# Mutating a minibinder against a diguanylate cyclase

Our target is a diguanylate cyclase from Gammaproteobacteria.

Target sequence: MHIDHINISAPKAVLAIEKDFFCKVFQLAIGYRPNFSRNGYWLYATQTDSKDKNALVHLTESDEHSASPVKHYLDHVAFQLTGLARLLAKLDELGISYRTDSLPDIVMTQVFFTSPAGIGLEANFLNEIISP

Starting binder sequence: GPPTPEEQKEIKKAKKDIKKALEKLQDIYNKLKAGDKAALKDARDLLKEVKALEKEVKGLNADLLQDVESIIRILNYVINDNTN

In silico complex, binder last:
Amino acid sequence: MHIDHINISAPKAVLAIEKDFFCKVFQLAIGYRPNFSRNGYWLYATQTDSKDKNALVHLTESDEHSASPVKHYLDHVAFQLTGLARLLAKLDELGISYRTDSLPDIVMTQVFFTSPAGIGLEANFLNEIISP
Amino acid sequence: GPPTPEEQKEIKKAKKDIKKALEKLQDIYNKLKAGDKAALKDARDLLKEVKALEKEVKGLNADLLQDVESIIRILNYVINDNTN
Repeated sequence: MHIDHINISAPKAVLAIEKDFFCKVFQLAIGYRPNFSRNGYWLYATQTDSKDKNALVHLTESDEHSASPVKHYLDHVAFQLTGLARLLAKLDELGISYRTDSLPDIVMTQVFFTSPAGIGLEANFLNEIISP
Repeated sequence: GPPTPEEQKEIKKAKKDIKKALEKLQDIYNKLKAGDKAALKDARDLLKEVKALEKEVKGLNADLLQDVESIIRILNYVINDNTN
């Protein structure tokens, strides 16, 4: 068993900007999406082998959803990727505040930030450290 | 307790204002994607408008405050993404 995807539902403008954010920061790409009654996007990882065809992030248009509060019991969703320096530079460019933690026992750097729509996020990087 | 009739009117007005802000945001975002950098001024103007709305909804309704704070975050994202 594995997590197949997350779904984010938001008004049209919010959703489009959230999509742009995920593509730029997490290097996801818009791909195939079945024909649903509500508009949206399915975002696919670009750092994986071609065999990993699952859309990791689903975005669905909805006027019935409110912005997520920062302090949910669901604190964040984590993505593992490569390119720590690139991600930090992109967050700085976009004016997104973040904090970092180091887990030296497993040689992992964690980066915590919030999406434009208010979703708590972690990006983590195996065998990458913050350059002095 | 439940909102008073006056608070209900303020909430209804704030919901209209949030909807209008989202429509302006959509228009601004589309213009910026098409290379119309003049829309950056519109984005900064909308940010000022939404910050004023934040003051109006603070203490009135927590869900509306969250919606407004999200629009502010989104506008800062859009402005920073389109500023050299």

Every structure and every change in binding we discuss is a computed prediction, not a measurement.

## Gln66Met and Tyr77Ile

We begin with two mutations on the binder's third helix. Gln66 rests against the target's Pro69. Tyr77 lies among the target's Ile17, Phe21, Leu94, Ile96 and Pro116, hydrogen-bonding to Asp20 and the Phe21 backbone.

Carrying Gln66Met and Tyr77Ile, the binder has a predicted affinity that roughly matches the starting design's, so the start remains our baseline, the best design so far. Met66 keeps the proline contact, while Ile77 reaches only the target's Ile96 and Pro116. Meanwhile, the binder's Tyr29 and Lys33 take up polar interactions with target Asp20, which may offset the loss.

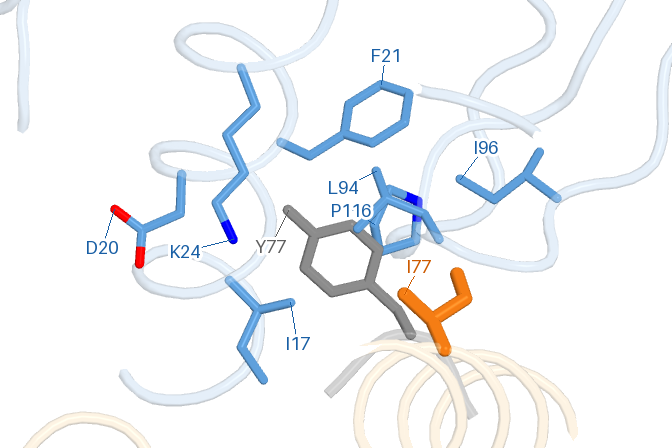
Tyr77Ile near target Ile17, Asp20, Phe21, Leu94, Ile96 and Pro116, with the old side chain gray, the new one orange and target residues blue. These views use one predicted model apiece and draw its polar contacts as dashes; the text goes by what most predictions agree on, which may be fewer bonds.

## Leu25Phe, Tyr29Asp, Asp67Asn and Ile74Glu

On the binder's first helix, Leu25 and Tyr29 together cover target Ala13, Ala16 and Ile17. On its third, Asp67 hydrogen-bonds to the backbone of target Ala67, and Ile74 meets target Val14, Ile17 and Pro116.

Should these four mutations be adopted, we expect the target to be held far more weakly, so we leave them behind. The candidate cannot be placed reliably on the target. Putting carboxylates at 29 and 74, against nonpolar surface, is a plausible cause, though we cannot single out one mutation.

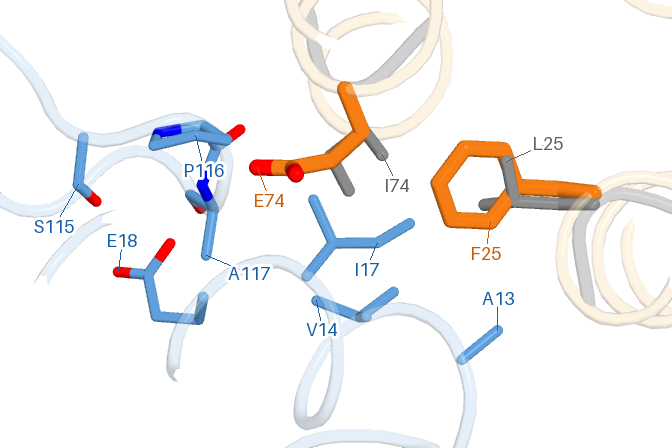
Ile74Glu and Leu25Phe, laid onto the baseline's pose, beside target Ala13, Val14, Ile17 and Pro116.

## Val78Phe

Toward the end of the third helix, the binder's Val78 touches target Ile17. This candidate puts an aromatic ring there.

Val78Phe, modelled against the target, gives a large gain in affinity and becomes the baseline. Phe78 has the same partner and may cover it more fully. The effect could also be indirect: the binder's Tyr29 gains hydrogen bonds to target Lys19 and Asp20, while its Tyr77 gives up hydrogen bonding.

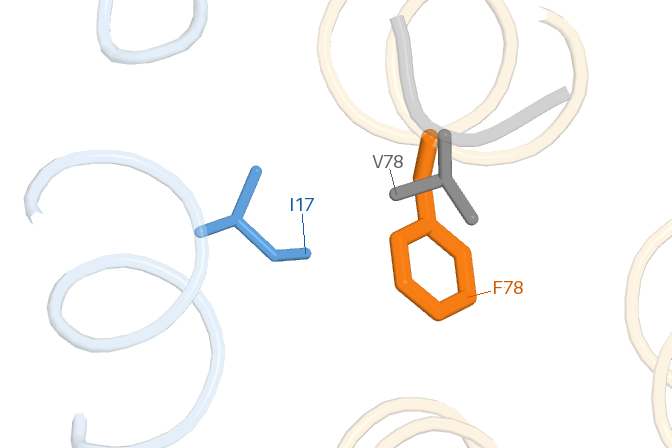
Val78Phe beside target Ile17.

## Arg73Asn and Tyr77Lys

The binder's Arg73 hydrogen-bonds to the backbone of target Pro116. One turn along, Tyr77 occupies the hydrophobic patch around target Phe21 and Leu94.

Arg73Asn with Tyr77Lys is a large loss for predicted binding, and the baseline stands. No dependable bound arrangement emerges, so we reason from chemistry. Asparagine may be too short to reach the proline, and lysine would bring a charge to a place that suits a ring.

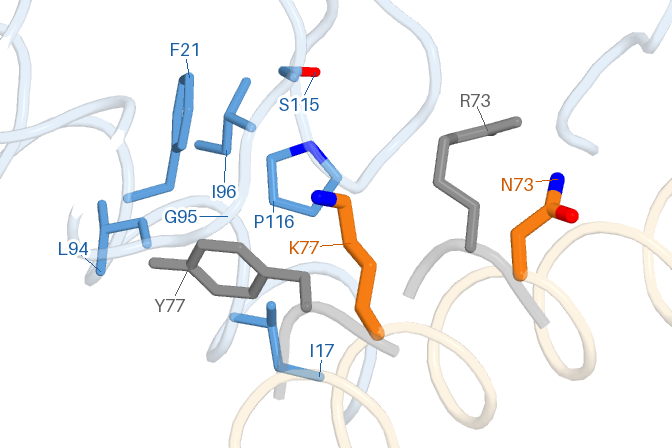
Tyr77Lys and Arg73Asn with target Ile17, Phe21, Leu94, Ile96 and Pro116.

## Tyr29Phe

Here only a hydroxyl is removed. The binder's Tyr29 lies over target Ala16, Ile17 and Asp20, and hydrogen-bonds to Lys19 and Asp20.

Predicted binding with Tyr29Phe worsens sharply, so we keep the tyrosine. The ring still meets target Ala16 and Ile17, but its hydrogen bonds are gone, and the binder's Leu25 slips off Ile17. In this particular baseline the hydroxyl seems to matter, even though the binder's Tyr77 recovers its own hydrogen bonds.

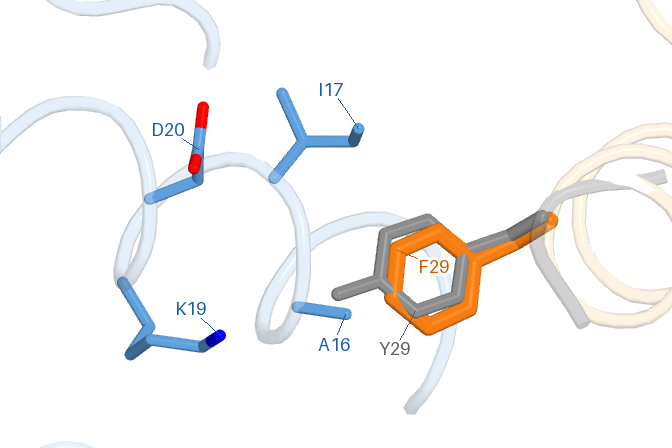
Tyr29Phe next to target Ala16, Ile17, Lys19 and Asp20.

## Tyr29Phe, Asp63Met, Arg73Leu and Asn80Thr

The same mutation now comes with three on the binder's third helix. Asp63 has no lasting partner, Arg73 bonds to the target backbone at Pro116, and Asn80 does so at Glu93 and Leu94.

With all four, the binder forms a far weaker predicted interaction than the baseline, which we retain. Its position on the target is too uncertain for us to read contacts. Tyr29Phe alone could account for a large drop, and leucine at 73 cannot supply arginine's hydrogen bond.

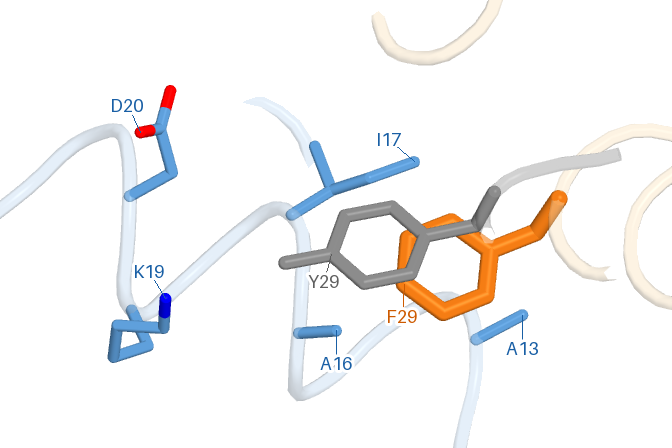
Tyr29Phe with target Ala13, Ala16, Ile17, Lys19 and Asp20.

## Gln66Ala and Ser70Val

These binder positions face target loops. Gln66 leans on the target's Ser68 and Pro69, while Ser70 only grazes its Ala67, Pro116 and Ala117.

With Gln66Ala and Ser70Val adopted, the target is predicted to be held more tightly, and we have a new baseline. Ala66 adds target Ala67 to its contacts, and Val70 settles against target Ala67 and Ala117. The binder's Ala62 now reaches target Pro69, and its Arg73 trades a hydrogen bond for packing on target Pro116. Compact nonpolar side chains probably fit these loops more snugly, but the credit belongs to the pair.

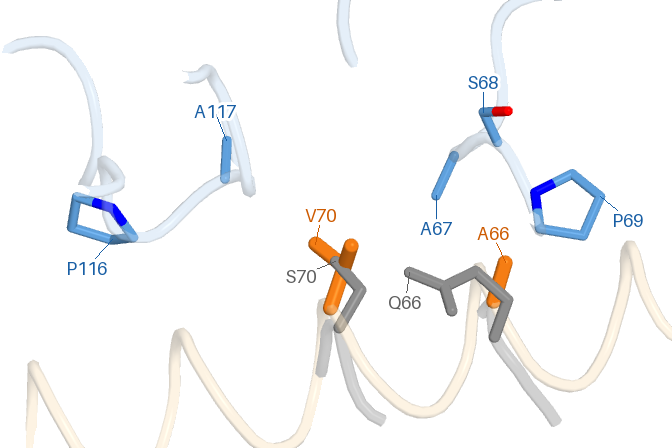
Gln66Ala and Ser70Val facing target Ala67, Ser68, Pro69, Pro116 and Ala117.

## Gln26Leu, Tyr29Phe, Ile74Leu and Phe78Val

The binder's Gln26 touches target Lys12 and Ala13, bonding to the latter's backbone. Its Tyr29, Ile74 and Phe78 all converge on target Ile17, with the tyrosine still bonded to target Lys19 and Asp20.

Set against the target, this candidate shows a computed gain in affinity, and all four mutations enter the baseline. The hydrogen bonds from 26 and 29 disappear, but each new side chain keeps its predecessor's packing partners, and the binder's Tyr77 gains a bond to target Asp20.

Notice that Tyr29Phe hurts on its own, and Phe78Val undoes an earlier gain. Perhaps one or both leucines fit well enough to compensate, or the mutations at 66 and 70 have changed what the interface needs. The contacts don't settle it.

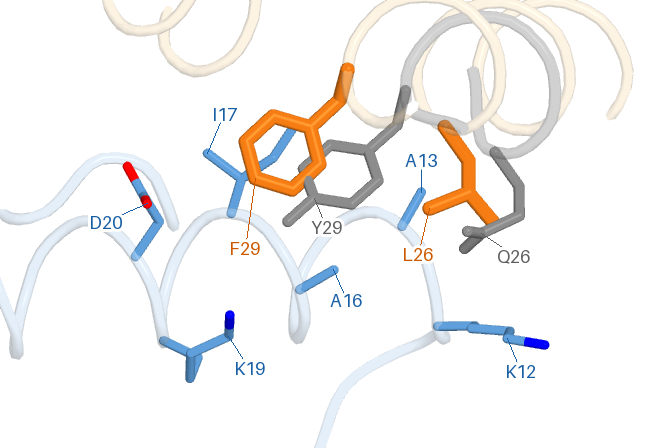
Tyr29Phe and Gln26Leu along target Lys12, Ala13, Ala16, Ile17, Lys19 and Asp20.

## Leu22Ala, Phe29Leu, Asp63Val and Ala66Gly

The binder's Leu22 touches target Ala13, and its Phe29 spans target Ala16, Ile17 and Asp20. Its Asp63 and Ala66 both meet the target loop bearing Pro69.

This combination is a heavy loss for modelled binding, and we set it aside. Leu29 retains only target Ile17, and the other three new residues merely skim the surface. Thinner packing on both helices is the likely reason, and glycine may also loosen the third helix.

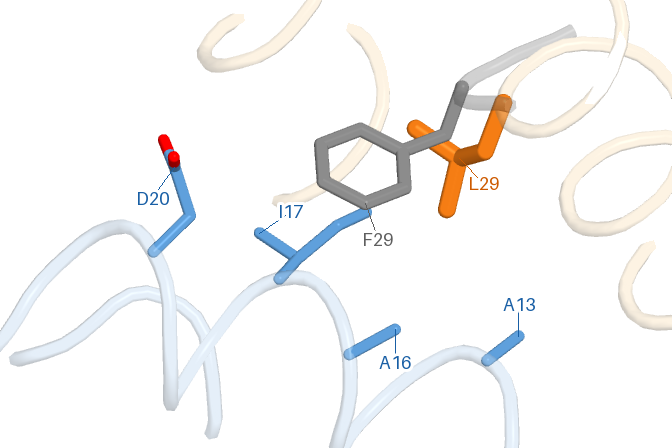
Phe29Leu near target Ala13, Ala16, Ile17 and Asp20.

## Asn76Phe

Next, a large nonpolar side chain replaces the binder's Asn76, which just brushes target Leu94.

Predicted binding with Asn76Phe holds about level, leaving the baseline unchanged. The ring finds no consistent partner, presumably because this position lies off the binding face.

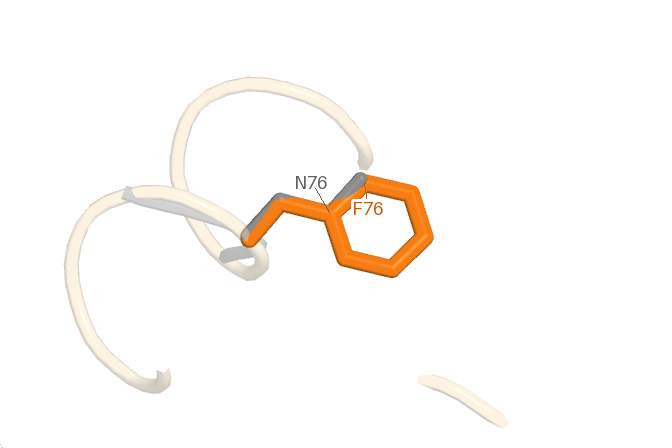
Asn76Phe, with no target residue near enough to be drawn.

## Ala66Gly and Val78Trp

The binder's Ala66 nestles against target Ala67, Ser68 and Pro69, while its Val78 touches target Ile17.

Carrying Ala66Gly and Val78Trp, the binder is expected to interact more weakly than the baseline, so neither is kept. Gly66 hardly reaches the loop, and the binder's Ala62 and Asp63 let go of target Pro69. Trp78 meets target Asp20 instead of Ile17. The missing methyl group, an oversized ring, or both could be responsible.

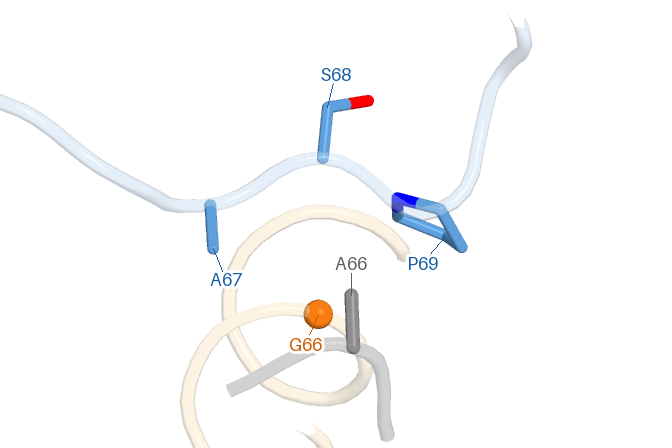
Ala66Gly opposite target Ala67, Ser68 and Pro69.

## Leu74Pro

Within the third helix, the binder's Leu74 bridges the target's helical Val14 and Ile17 and its loop residue Pro116.

Should Leu74Pro be adopted, the predicted hold on the target is weaker, so leucine stays. Pro74 keeps target Ile17 and Pro116 but loses Val14. Proline also lacks the backbone hydrogen a helix uses, and distortion might explain why the binder's Ala62 and Asp63 leave target Pro69.

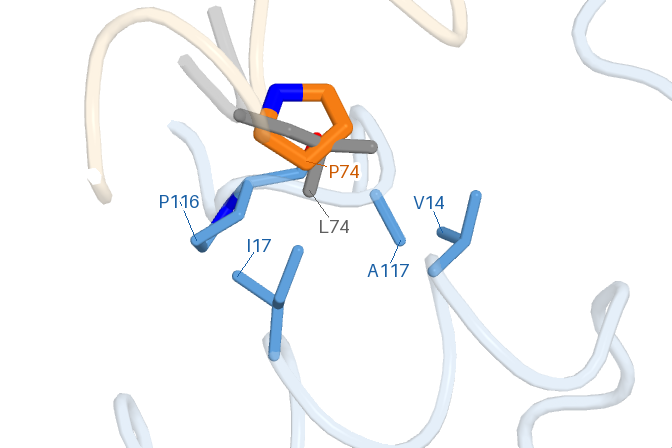
Leu74Pro among target Val14, Ile17, Pro116 and Ala117.

## Ala62Leu and Asp67Glu

Both mutations lengthen a binder side chain. Ala62 touches target Pro69, and Asp67 hydrogen-bonds to the backbone of target Ala67.

Modelled against the target, the pair gives essentially no change in affinity, and we stay with the baseline. Leu62 keeps the proline contact, while Glu67 loses the hydrogen bond. That bond may be worth little, or the leucine may make up for it.

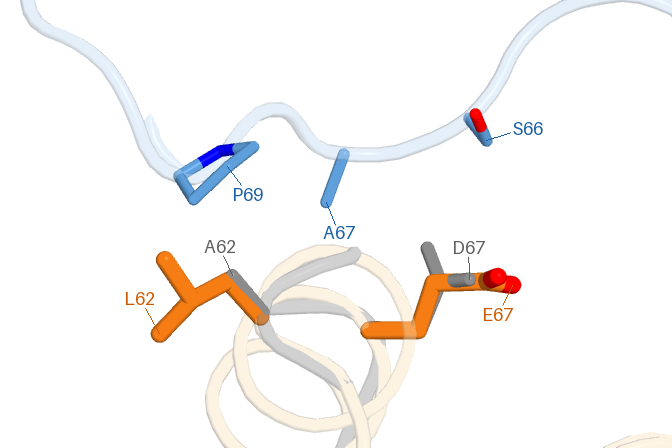
Asp67Glu and Ala62Leu beside target Ser66, Ala67 and Pro69.

## Tyr77Leu

We return to the binder's Tyr77, now touching target Ile17, Asp20, Phe21, Leu94 and Pro116, with hydrogen bonds to Asp20 and the Phe21 backbone.

Tyr77Leu is a predicted loss for binding and goes no further. Leucine reaches target Leu94, Ile96 and Pro116, but not the helix bearing Asp20. Tyrosine's length and hydroxyl seem useful here. In the earlier Ile77 candidate, other binder residues step in at target Asp20, and this time we see no such compensation.

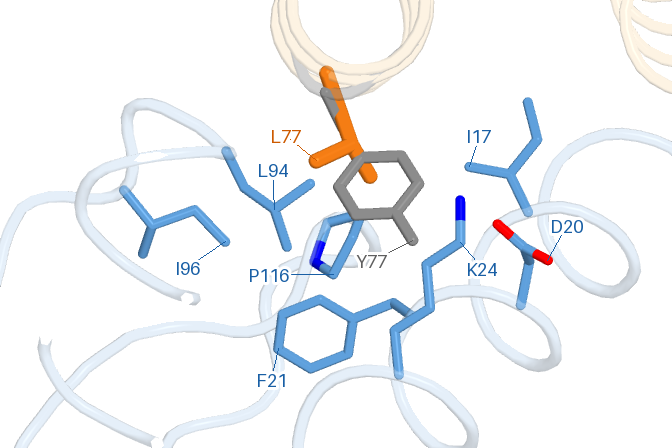
Tyr77Leu amid target Ile17, Asp20, Phe21, Leu94, Ile96 and Pro116.

## Leu25Ile

On the first helix, the binder's Leu25 contacts target Ile17. Isoleucine keeps the size but branches nearer the backbone.

Computed binding with Leu25Ile holds roughly steady, and the baseline keeps leucine. Ile25 makes only glancing contact with target Ile17, while the binder's Val70 picks up target Val14. These small shifts may cancel.

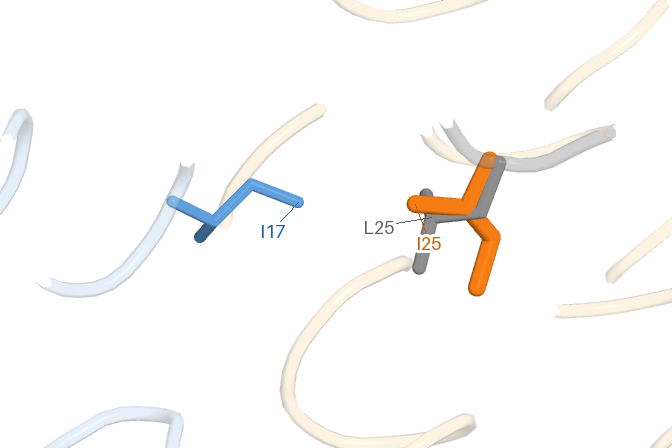
Leu25Ile next to target Ile17.

## Phe29Tyr and Leu74Met

The binder's Phe29 covers target Ala16, Ile17 and Asp20, and its Leu74 sits against target Val14, Ile17 and Pro116.

With Phe29Tyr and Leu74Met, the binder forms a predicted interaction about equal to the baseline's, so neither is carried forward. Tyr29 regains hydrogen bonds to target Lys19 and Asp20, and Met74 adds target Ala117, yet these extra contacts bring no clear benefit. The hydroxyl may matter less in this background, or methionine's flexibility may offset it.

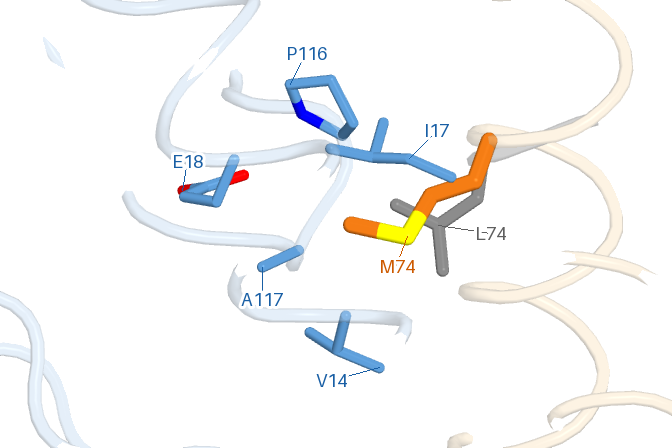
Leu74Met with target Val14, Ile17, Glu18, Pro116 and Ala117.

## What this target wants

Our best design is the candidate that introduces Gln26Leu, Tyr29Phe, Ile74Leu and Phe78Val on top of Gln66Ala and Ser70Val. Position 78 is back at its original valine, and predicted binding is far stronger than at the start.

Final binder sequence: GPPTPEEQKEIKKAKKDIKKALEKLLDIFNKLKAGDKAALKDARDLLKEVKALEKEVKGLNADLLADVEVIIRLLNYVINDNTN

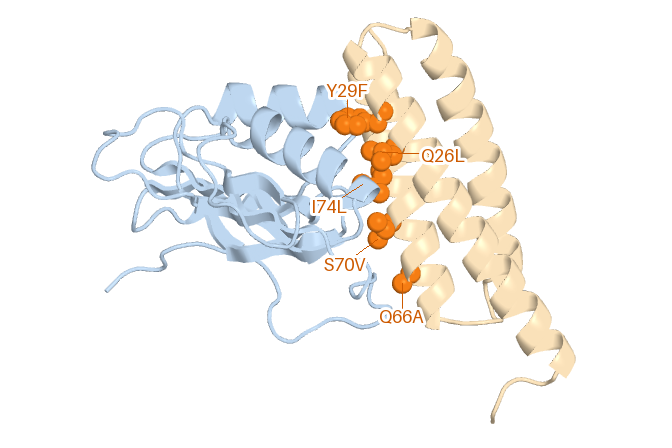
The whole final complex, with the target pale blue, the binder pale orange and side chains that differ from the start as orange spheres.

The predictions favor nonpolar coverage of the target helix bearing Ala13 and Ile17, supplied here by binder leucines at 22, 25, 26 and 74 and an aromatic ring at 29. Whether that ring needs a hydroxyl depends on the rest of the design. Position 78 works with valine or phenylalanine, and phenylalanine is much preferred in the one direct comparison.

Against the target's loops, they favor compact nonpolar residues, with alanine at binder position 66 alongside valine at 70. At 77 they prefer tyrosine to leucine, probably because it reaches both the hydrophobic patch and target Asp20. Nearby, the binder keeps Arg73 against target Pro116, Asn80 bonded to the backbone of target Leu94, and Asp81 in a salt bridge with target Lys24.

They argue against proline at 74 and, on evidence from combined mutations only, against charges at 29, 74 or 77, glycine at 66, leucine at 29 and tryptophan at 78. Extra bulk at the edges, at 62 or 76, brings no evident predicted benefit.